# A nanobody against a RelE/StbE family toxin

The surface covered by this binder combines a strand at the start of the target chain with neighbouring helical segments, offering backbone hydrogen-bonding groups and a mix of hydrophobic and charged side chains. The target is a type II toxin-antitoxin mRNA interferase of the RelE/StbE family from Candidatus Collierbacteria, and the binder is a 125-residue nanobody.

Target sequence: MKITLSSKAERQYKSLGKAVQIITTKRIRDLGNGERIQEKKLSGYKDIFRTRVGDYRLVYKKTSTEVFIVLIGHRREIYRLLKDLF

Starting nanobody: DVQLVESGGGLVQPGGSLRLSCAASGRISSTNSFGWFRQAPGKAREFVVAITSSGTTKDAVSLEGRFTISRDNAKNTVYLQINSLRPEDTAVYYCASNQIDSRGLLGLENIYDYWGQGTLVTVSS

Predicted complex (target, then binder):
């Protein structure tokens, strides 16, 4: 599957500590390979999912051919950031 | 299950040019992005240039555009053209690939899944 990040998610990735970047990259790769991961569909949003990376959350959309990473953010901020986008 | 093999390294004169090749094998798809990194003796590995699946490129600003990446998906091969070679370009050059097709991240080592063994470029004085 093709994997892309929003401009904001790219900036958020760059701001992560190195160890968190490594784990985040592995999680994104698992999504792109169609691996089973522990994810939740976000209520109130169509086809938006999230999964955990430590204290951070990875928010994404997926189709049969693509994974689009919308946000990477701390668990305390993720819903506020998501509201600001939609 | 992905292998990357670099070739084309060698000894060159300052001011010369060199083309490196990276042959990919295994489960490489047209959705992969590729990057070139280099490591000079005693230094950290640094980003040189990368290319997305669509052919969009990203280069390290400090290298002044002397490095050009291209890809031939039919041959599963990526190329690095190095022009105006300088002694400070002496390094082992590594090809790398990843599934994350985001231009803004291609300079970060941590997104690359697969790495070649490297090919040595030596620029004499």
């Amino acid at each position: 599957m093709k994997i892309t990040l929003s401009s904001k998610a790219e900036r958020q990735y760059k701001s992560l500590g190195k160890a968190v970047q490594i784990i985040t990259t592995k999680r994104i790769r698992d999504l792109g390979n169609g691996e089973r991961i522990q994810e939740k569909k976000l209520s109130g949003y169509k086809d938006i999912f999230r999964t955990r990376v430590g204290d951070y959350r990875l928010v994404y959309k997926k189709t049969s051919t693509e994974v689009f990473i919308v946000l990477i953010g701390h668990r305390r901020e993720i819903y506020r950031l998501l509201k600001d986008l939609f | 299950d992905v292998q990357l093999v670099e070739s084309g390294g060698g000894l060159v004169q300052p001011g010369g040019s060199l083309r490196l090749s990276c042959a990919a094998s295994g489960r490489i798809s047209s959705t992969n992005s590729f990057g070139w990194f280099r490591q000079a003796p005693g230094k950290a590995r640094e980003f040189v240039v990368a290319i997305t699946s669509s052919g969009t490129t990203k280069d390290a600003v400090s290298l002044e555009g002397r490095f050009t990446i291209s890809r031939d998906n039919a041959k599963n091969t990526v190329y690095l053209q190095i022009n105006s070679l300088r002694p400070e370009d002496t390094a082992v050059y590594y090809c790398a690939s990843n599934q994350i097709d985001s231009r803004g991240l291609l300079g970060l080592e941590n997104i690359y899944d697969y790495w070649g063994q490297g090919t040595l470029v030596t620029v004499s004085s």

The structures and binding effects described here, however plausible, are computed predictions and not measurements.

The starting design engages through CDR3, its third binding loop. Binder D101 and S102 hydrogen-bond to the backbone of the target strand, L105 sits among target L5, E10, Y13 and K14, and D113 forms a salt bridge with target R29. Each variant is built on and compared with the reference, the best design so far. Target residues are labelled as such, and all others belong to the binder.

## CDR3 between strand and helices

With S102→I, predicted affinity is diminished versus the reference, which is the starting design. Serine hydrogen-bonds to the backbone of target L5 and fits against target L5 and E10. The variant cannot be placed reliably, so the reason is an inference: isoleucine removes the hydroxyl and adds branched bulk beside the strand. S102 stays.

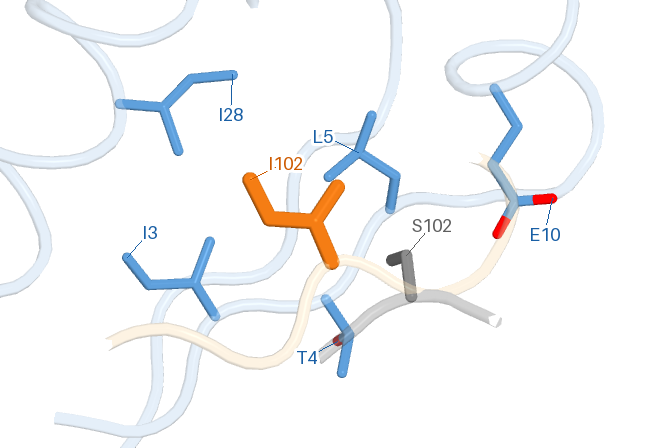
S102→I laid onto the earlier design's pose, with the old side chain gray, the new one orange, and target I3, T4, L5, E10 and I28 blue. The close-ups each come from a single predicted structure, whose polar contacts are dashed; the description keeps to bonds found in a majority of the models.

I100→F renders the binder neither more nor less potent in predicted binding. Isoleucine rests against target I28, and the larger phenylalanine also reaches target L5 and T25. This hydrophobic patch apparently has room for a ring, but the wider contact brings no clear benefit, and I100 stays.

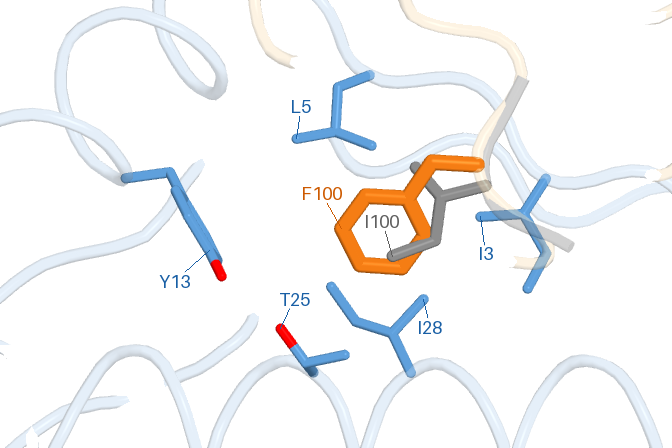
I100→F with target I3, L5, Y13, T25 and I28.

What L105→F does to predicted binding is reduce it sharply. Leucine nestles between target L5, E10, Y13 and K14, whereas the phenylalanine variant has no dependable bound structure. A rigid, flat ring may fit poorly where a smaller aliphatic side chain settles. The reference is unchanged.

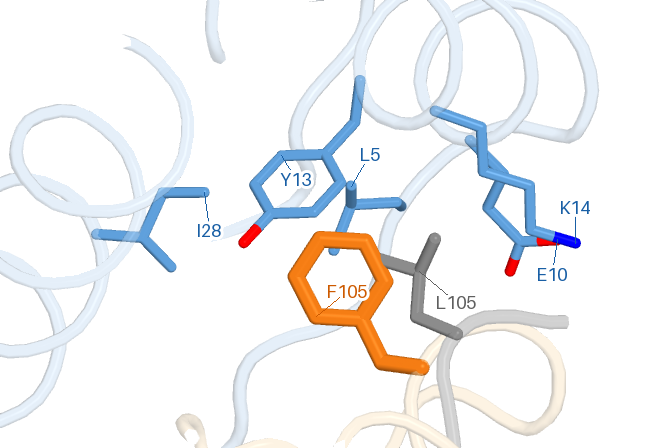
L105→F with target L5, E10, Y13, K14 and I28.

For T57→Y + S102→L, predicted affinity is greatly diminished, and neither substitution is kept. T57, in CDR2, has no lasting contact with the target, while S102 supplies the hydrogen bond to target L5 that a leucine side chain cannot make. The variant's placement is uncertain. Position 102 is the likelier cause, given the isoleucine result, but Y57 may contribute.

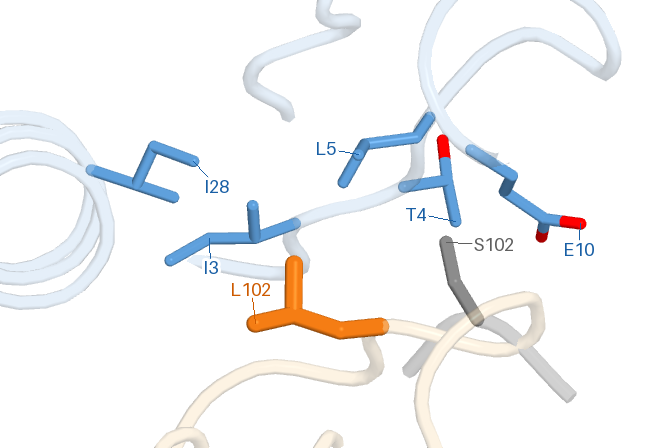
S102→L laid onto the earlier design's pose, with target I3, T4, L5, E10 and I28.

## Around the target's N-terminus

T31→I renders the binder more potent in predicted binding and becomes the reference. Neither threonine nor isoleucine at this CDR1 position touches the target steadily, so direct contact does not explain the gain. New contacts appear elsewhere: N32 meets target K2, Q99 meets target G32, and I100 meets target I3. The substitution may alter how the loops settle.

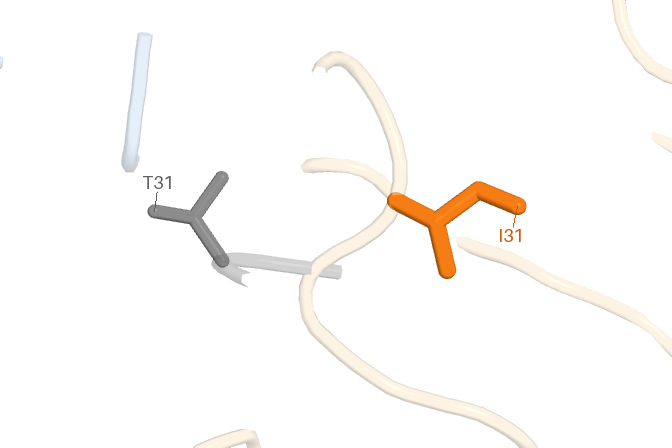
T31→I with the old binder laid onto the new pose and no target residue close enough to be drawn.

The effect of Q99→W + G104→H on modelled binding is a large reduction, so the reference stands. Q99 hydrogen-bonds to the backbone of target M1 and G32. Tryptophan keeps only the bond to target M1 and spreads onto target R29 and N33. H104 retains glycine's backbone bond to target K14 and adds contact with target E10.

Meanwhile, S102 switches its hydrogen bond from target L5 to target E10, N32 leaves target K2, and I100 leaves target I3. The added bulk may loosen the hold on the strand, though neither substitution is isolated.

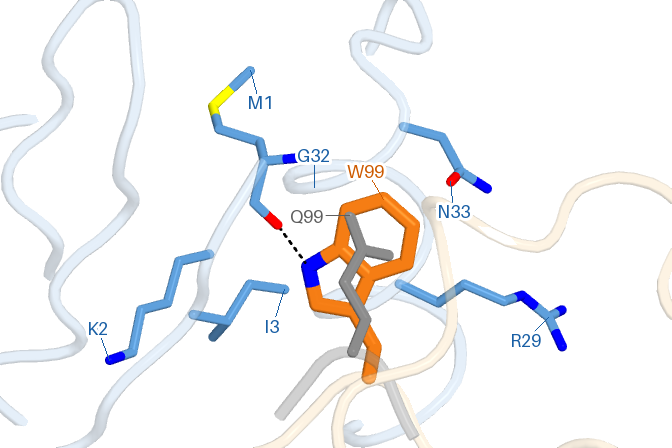
Q99→W with target M1, K2, I3, R29, G32 and N33.

## The helical face and the strand edge

With I111→S, predicted affinity is retained. Serine still touches target Y13 but lacks the backbone hydrogen bond that I111 makes to target R29. Elsewhere, L108 gains contact with target K14 and N110 with target I22, while S102 stops resting against target L5 and L105 against target K14. These changes may offset one another. I111 stays.

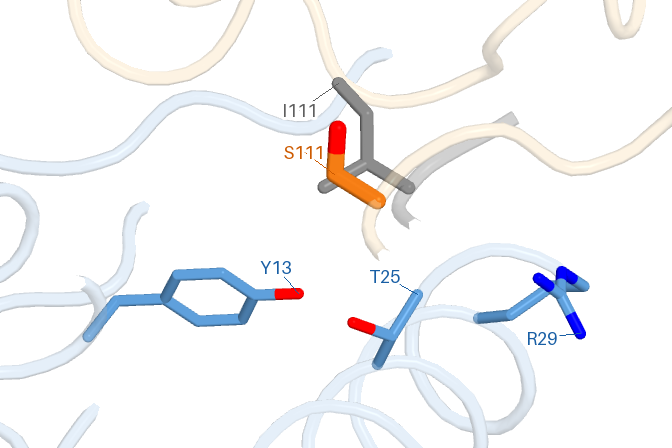
I111→S with target Y13, T25 and R29.

L108→G is predicted to make the binder less potent and is dropped. Leucine lies against target Y13, whereas glycine makes no persistent contact. Losing hydrophobic cover over the tyrosine is a plausible cost, and glycine may also make the loop more flexible.

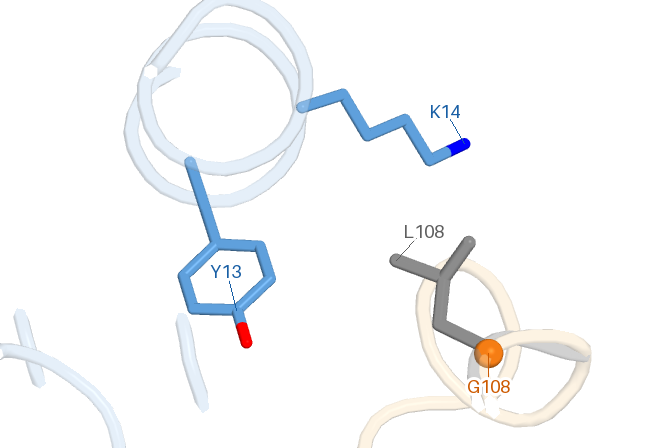
L108→G with target Y13 and K14.

What Q99→W + D101→S does to computed binding is reduce it. Here tryptophan lies against target R29, G32 and N33 without glutamine's hydrogen bonds. S101 preserves the backbone pairing with target I3 but, being uncharged, loses the salt bridge to target K2. S102 again trades target L5 for target E10, and N32 leaves target K2. New contacts from N110 to target I22 and T25 apparently do not make up for the losses along the strand. Neither substitution is carried forward.

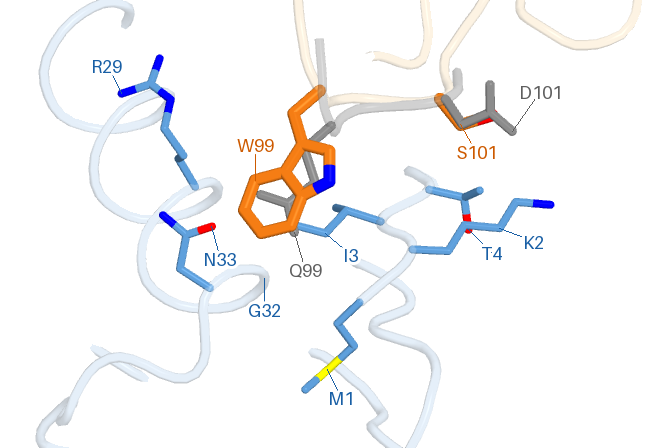
Q99→W + D101→S with target M1, K2, I3, T4, R29, G32 and N33.

## The hollow beside target Y13

For L105→Y, predicted affinity falls far below that of the reference, and leucine stays. No trustworthy arrangement emerges to replace its contacts with target L5, E10, Y13 and K14. Tyrosine's hydroxyl does not rescue the phenylalanine result, which suggests that the difficulty is the ring itself.

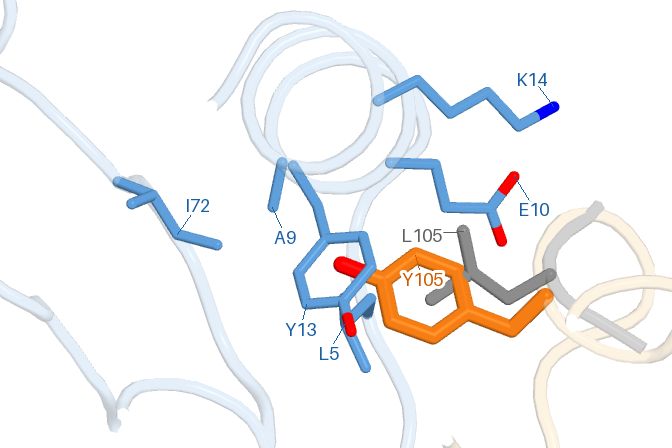
L105→Y with target L5, A9, E10, Y13, K14 and I72.

R27→S + L105→H renders the binder much less potent in predicted binding and is set aside. R27, in CDR1, only grazes target N33, whereas L105 occupies the hollow. The new contacts cannot be assigned with confidence. A polar ring probably substitutes poorly for leucine, although an effect of losing the arginine cannot be excluded.

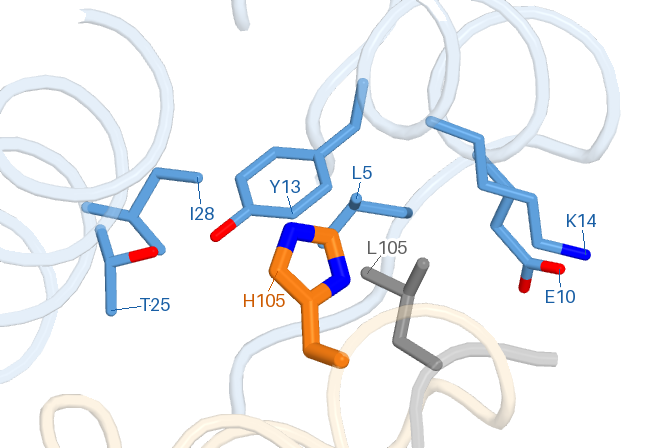
L105→H with target L5, E10, Y13, K14, T25 and I28.

The expected effect of R103→Y + L108→P is a steep reduction in binding, so neither is adopted. In the reference, R103 just brushes target E10 and L108 covers target Y13. The variant has no reliable placement. Proline could distort the loop as well as remove leucine's contact, and losing the positive charge at 103 could also matter.

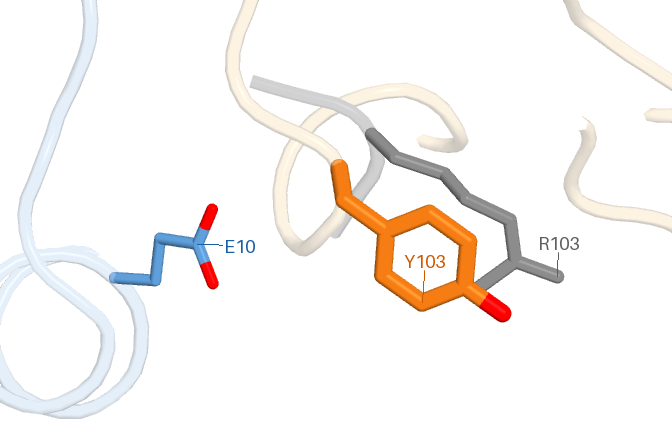
R103→Y with target E10.

When L105→F is tried again, now with I31 present, predicted affinity is greatly diminished. Leucine's fit in the hollow once more gives way to an uncertain binding mode, so the CDR1 change does not seem to make a ring acceptable here. The reference stands.

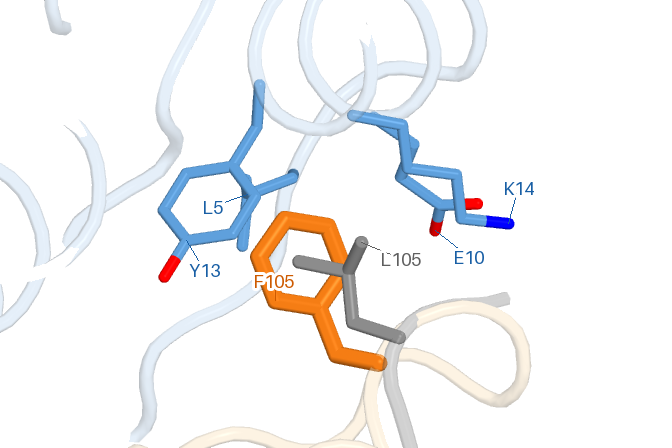
L105→F with target L5, E10, Y13 and K14.

L105→I + N110→I is predicted to render the binder more potent, and both substitutions join I31 in the reference. I105 keeps contact with target L5, E10 and K14 but leaves target Y13, and G104 loses its backbone bond to target K14. Where N110 only skims the helical surface, I110 settles against target Q21 and I22 and makes a backbone hydrogen bond to target R29. Firmer nonpolar contact at 110 could explain the gain, but the pair's contributions are not separated.

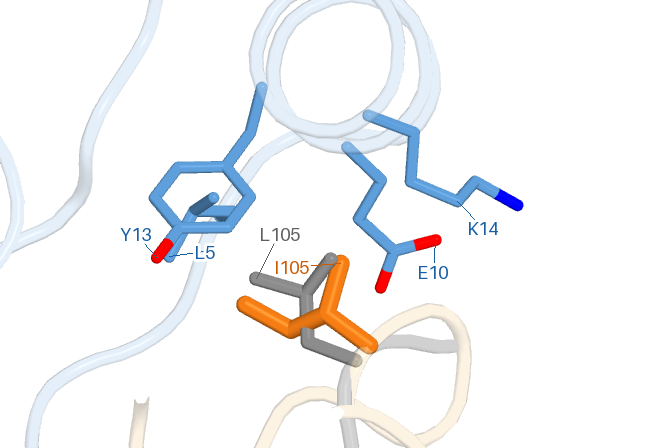
L105→I with target L5, E10, Y13 and K14.

## Along CDR3, from the strand to target R29

What S102→L + I111→V does to predicted binding is reduce it greatly, and both are discarded. In the reference, S102 bonds to the backbone of target L5, while I111 touches target Y13 and bonds through its backbone to target R29. The variant's contacts are unresolved. Since position 111 tolerates serine in an earlier design, suspicion falls mainly on the bulky leucine at 102.

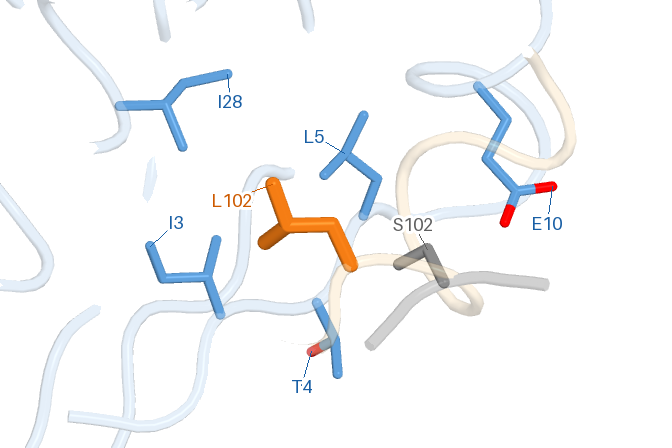
S102→L laid onto the earlier design's pose, with target I3, T4, L5, E10 and I28.

With I110→V, modelled affinity is retained. The shorter valine keeps contact with target I22 and touches target Y13, giving up target Q21 and the backbone bond to target R29. Either branched hydrophobic residue seems to suit this surface, and I110 remains.

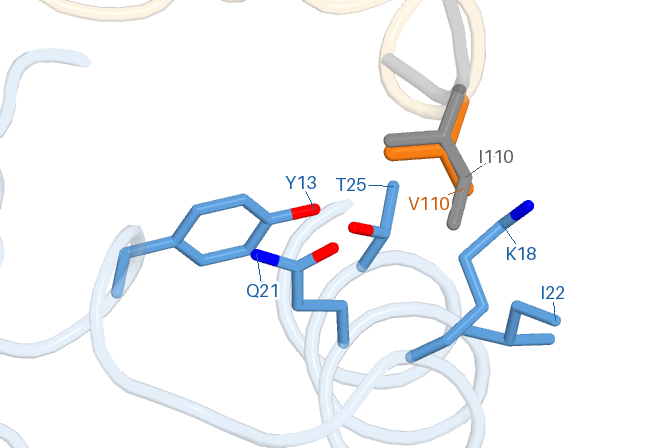
I110→V with target Y13, K18, Q21, I22 and T25.

D113→W renders the binder more potent in predicted binding and enters the reference. The salt bridge to target R29 disappears, but tryptophan still lies against that arginine and also reaches target I28. Its broad ring plausibly buries enough surface to outweigh the lost charge pair. More distant changes may contribute: I31 now touches target M1 and K2, and G104 regains its bond to target K14. Against this, N32 leaves target K2, and Q99 loses its packing with target I3 and a hydrogen bond to target N33.

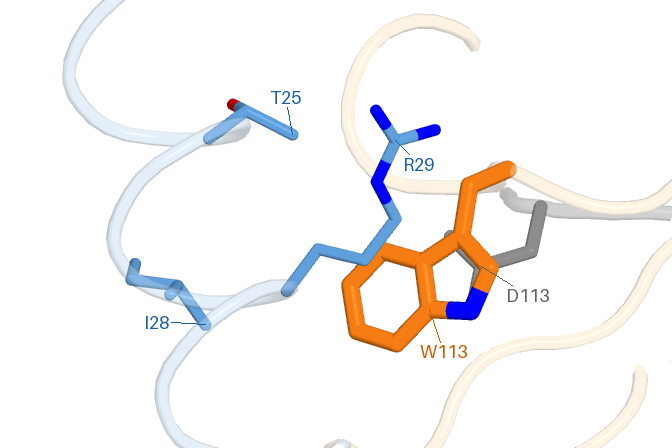
D113→W with target T25, I28 and R29.

What R103→K does to predicted binding is essentially nothing. Both side chains are positively charged and make only glancing contact with target E10, so the interface has little reason to change. R103 stays.

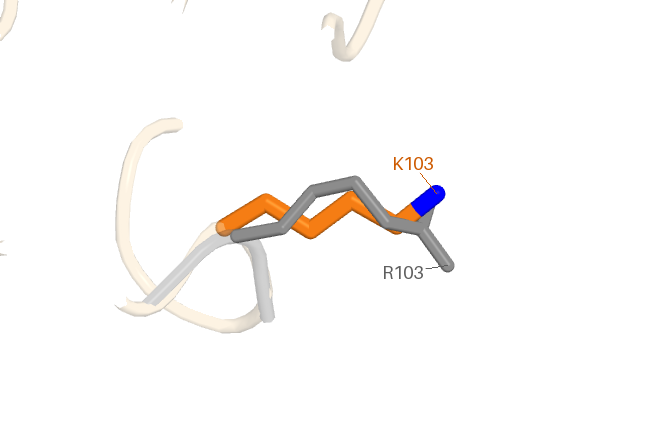
R103→K with no target residue close enough to be drawn.

## The whole interface

The best design carries T31→I + L105→I + N110→I + D113→W. It is predicted to bind far better than the starting nanobody, and its interface is modelled with confidence.

Final sequence: DVQLVESGGGLVQPGGSLRLSCAASGRISSINSFGWFRQAPGKAREFVVAITSSGTTKDAVSLEGRFTISRDNAKNTVYLQINSLRPEDTAVYYCASNQIDSRGILGLEIIYWYWGQGTLVTVSS

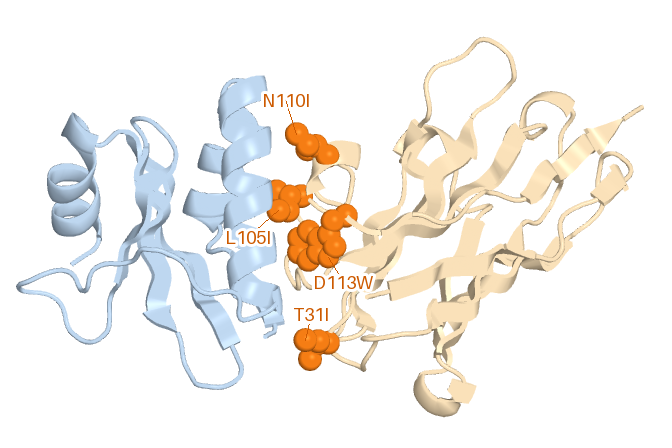
The whole final complex, with the target pale blue, the binder pale orange and the side chains that differ from the start as orange spheres.

Along the target's N-terminal strand, the predictions favor polar residues that preserve hydrogen bonding. Q99 bonds to the backbone of target M1, I3 and G32. D101 pairs with the backbone of target I3 and forms a salt bridge with target K2, and the small S102 bonds to the backbone of target L5. Nearby, the backbone of G104 engages target E10 and K14, while I31 adds nonpolar contact with target M1 and K2.

Across the helices, they favor hydrophobic side chains of suitable shape. Position 105 suits leucine or isoleucine, 108 suits leucine against target Y13, and 110 accepts isoleucine or valine against target I22. Tryptophan at 113 covers target I28 and R29. There is some freedom elsewhere, with phenylalanine tolerated at 100, lysine at 103 and serine at 111.

The predictions argue against rings at 105, bulky hydrophobic residues at 102 and glycine at 108. Tryptophan at 99 and proline at 108 also look unfavorable, though each appears only alongside another substitution. Overall, they favor a binder that adds nonpolar contact on the helices while leaving its hydrogen bonds to the strand in place.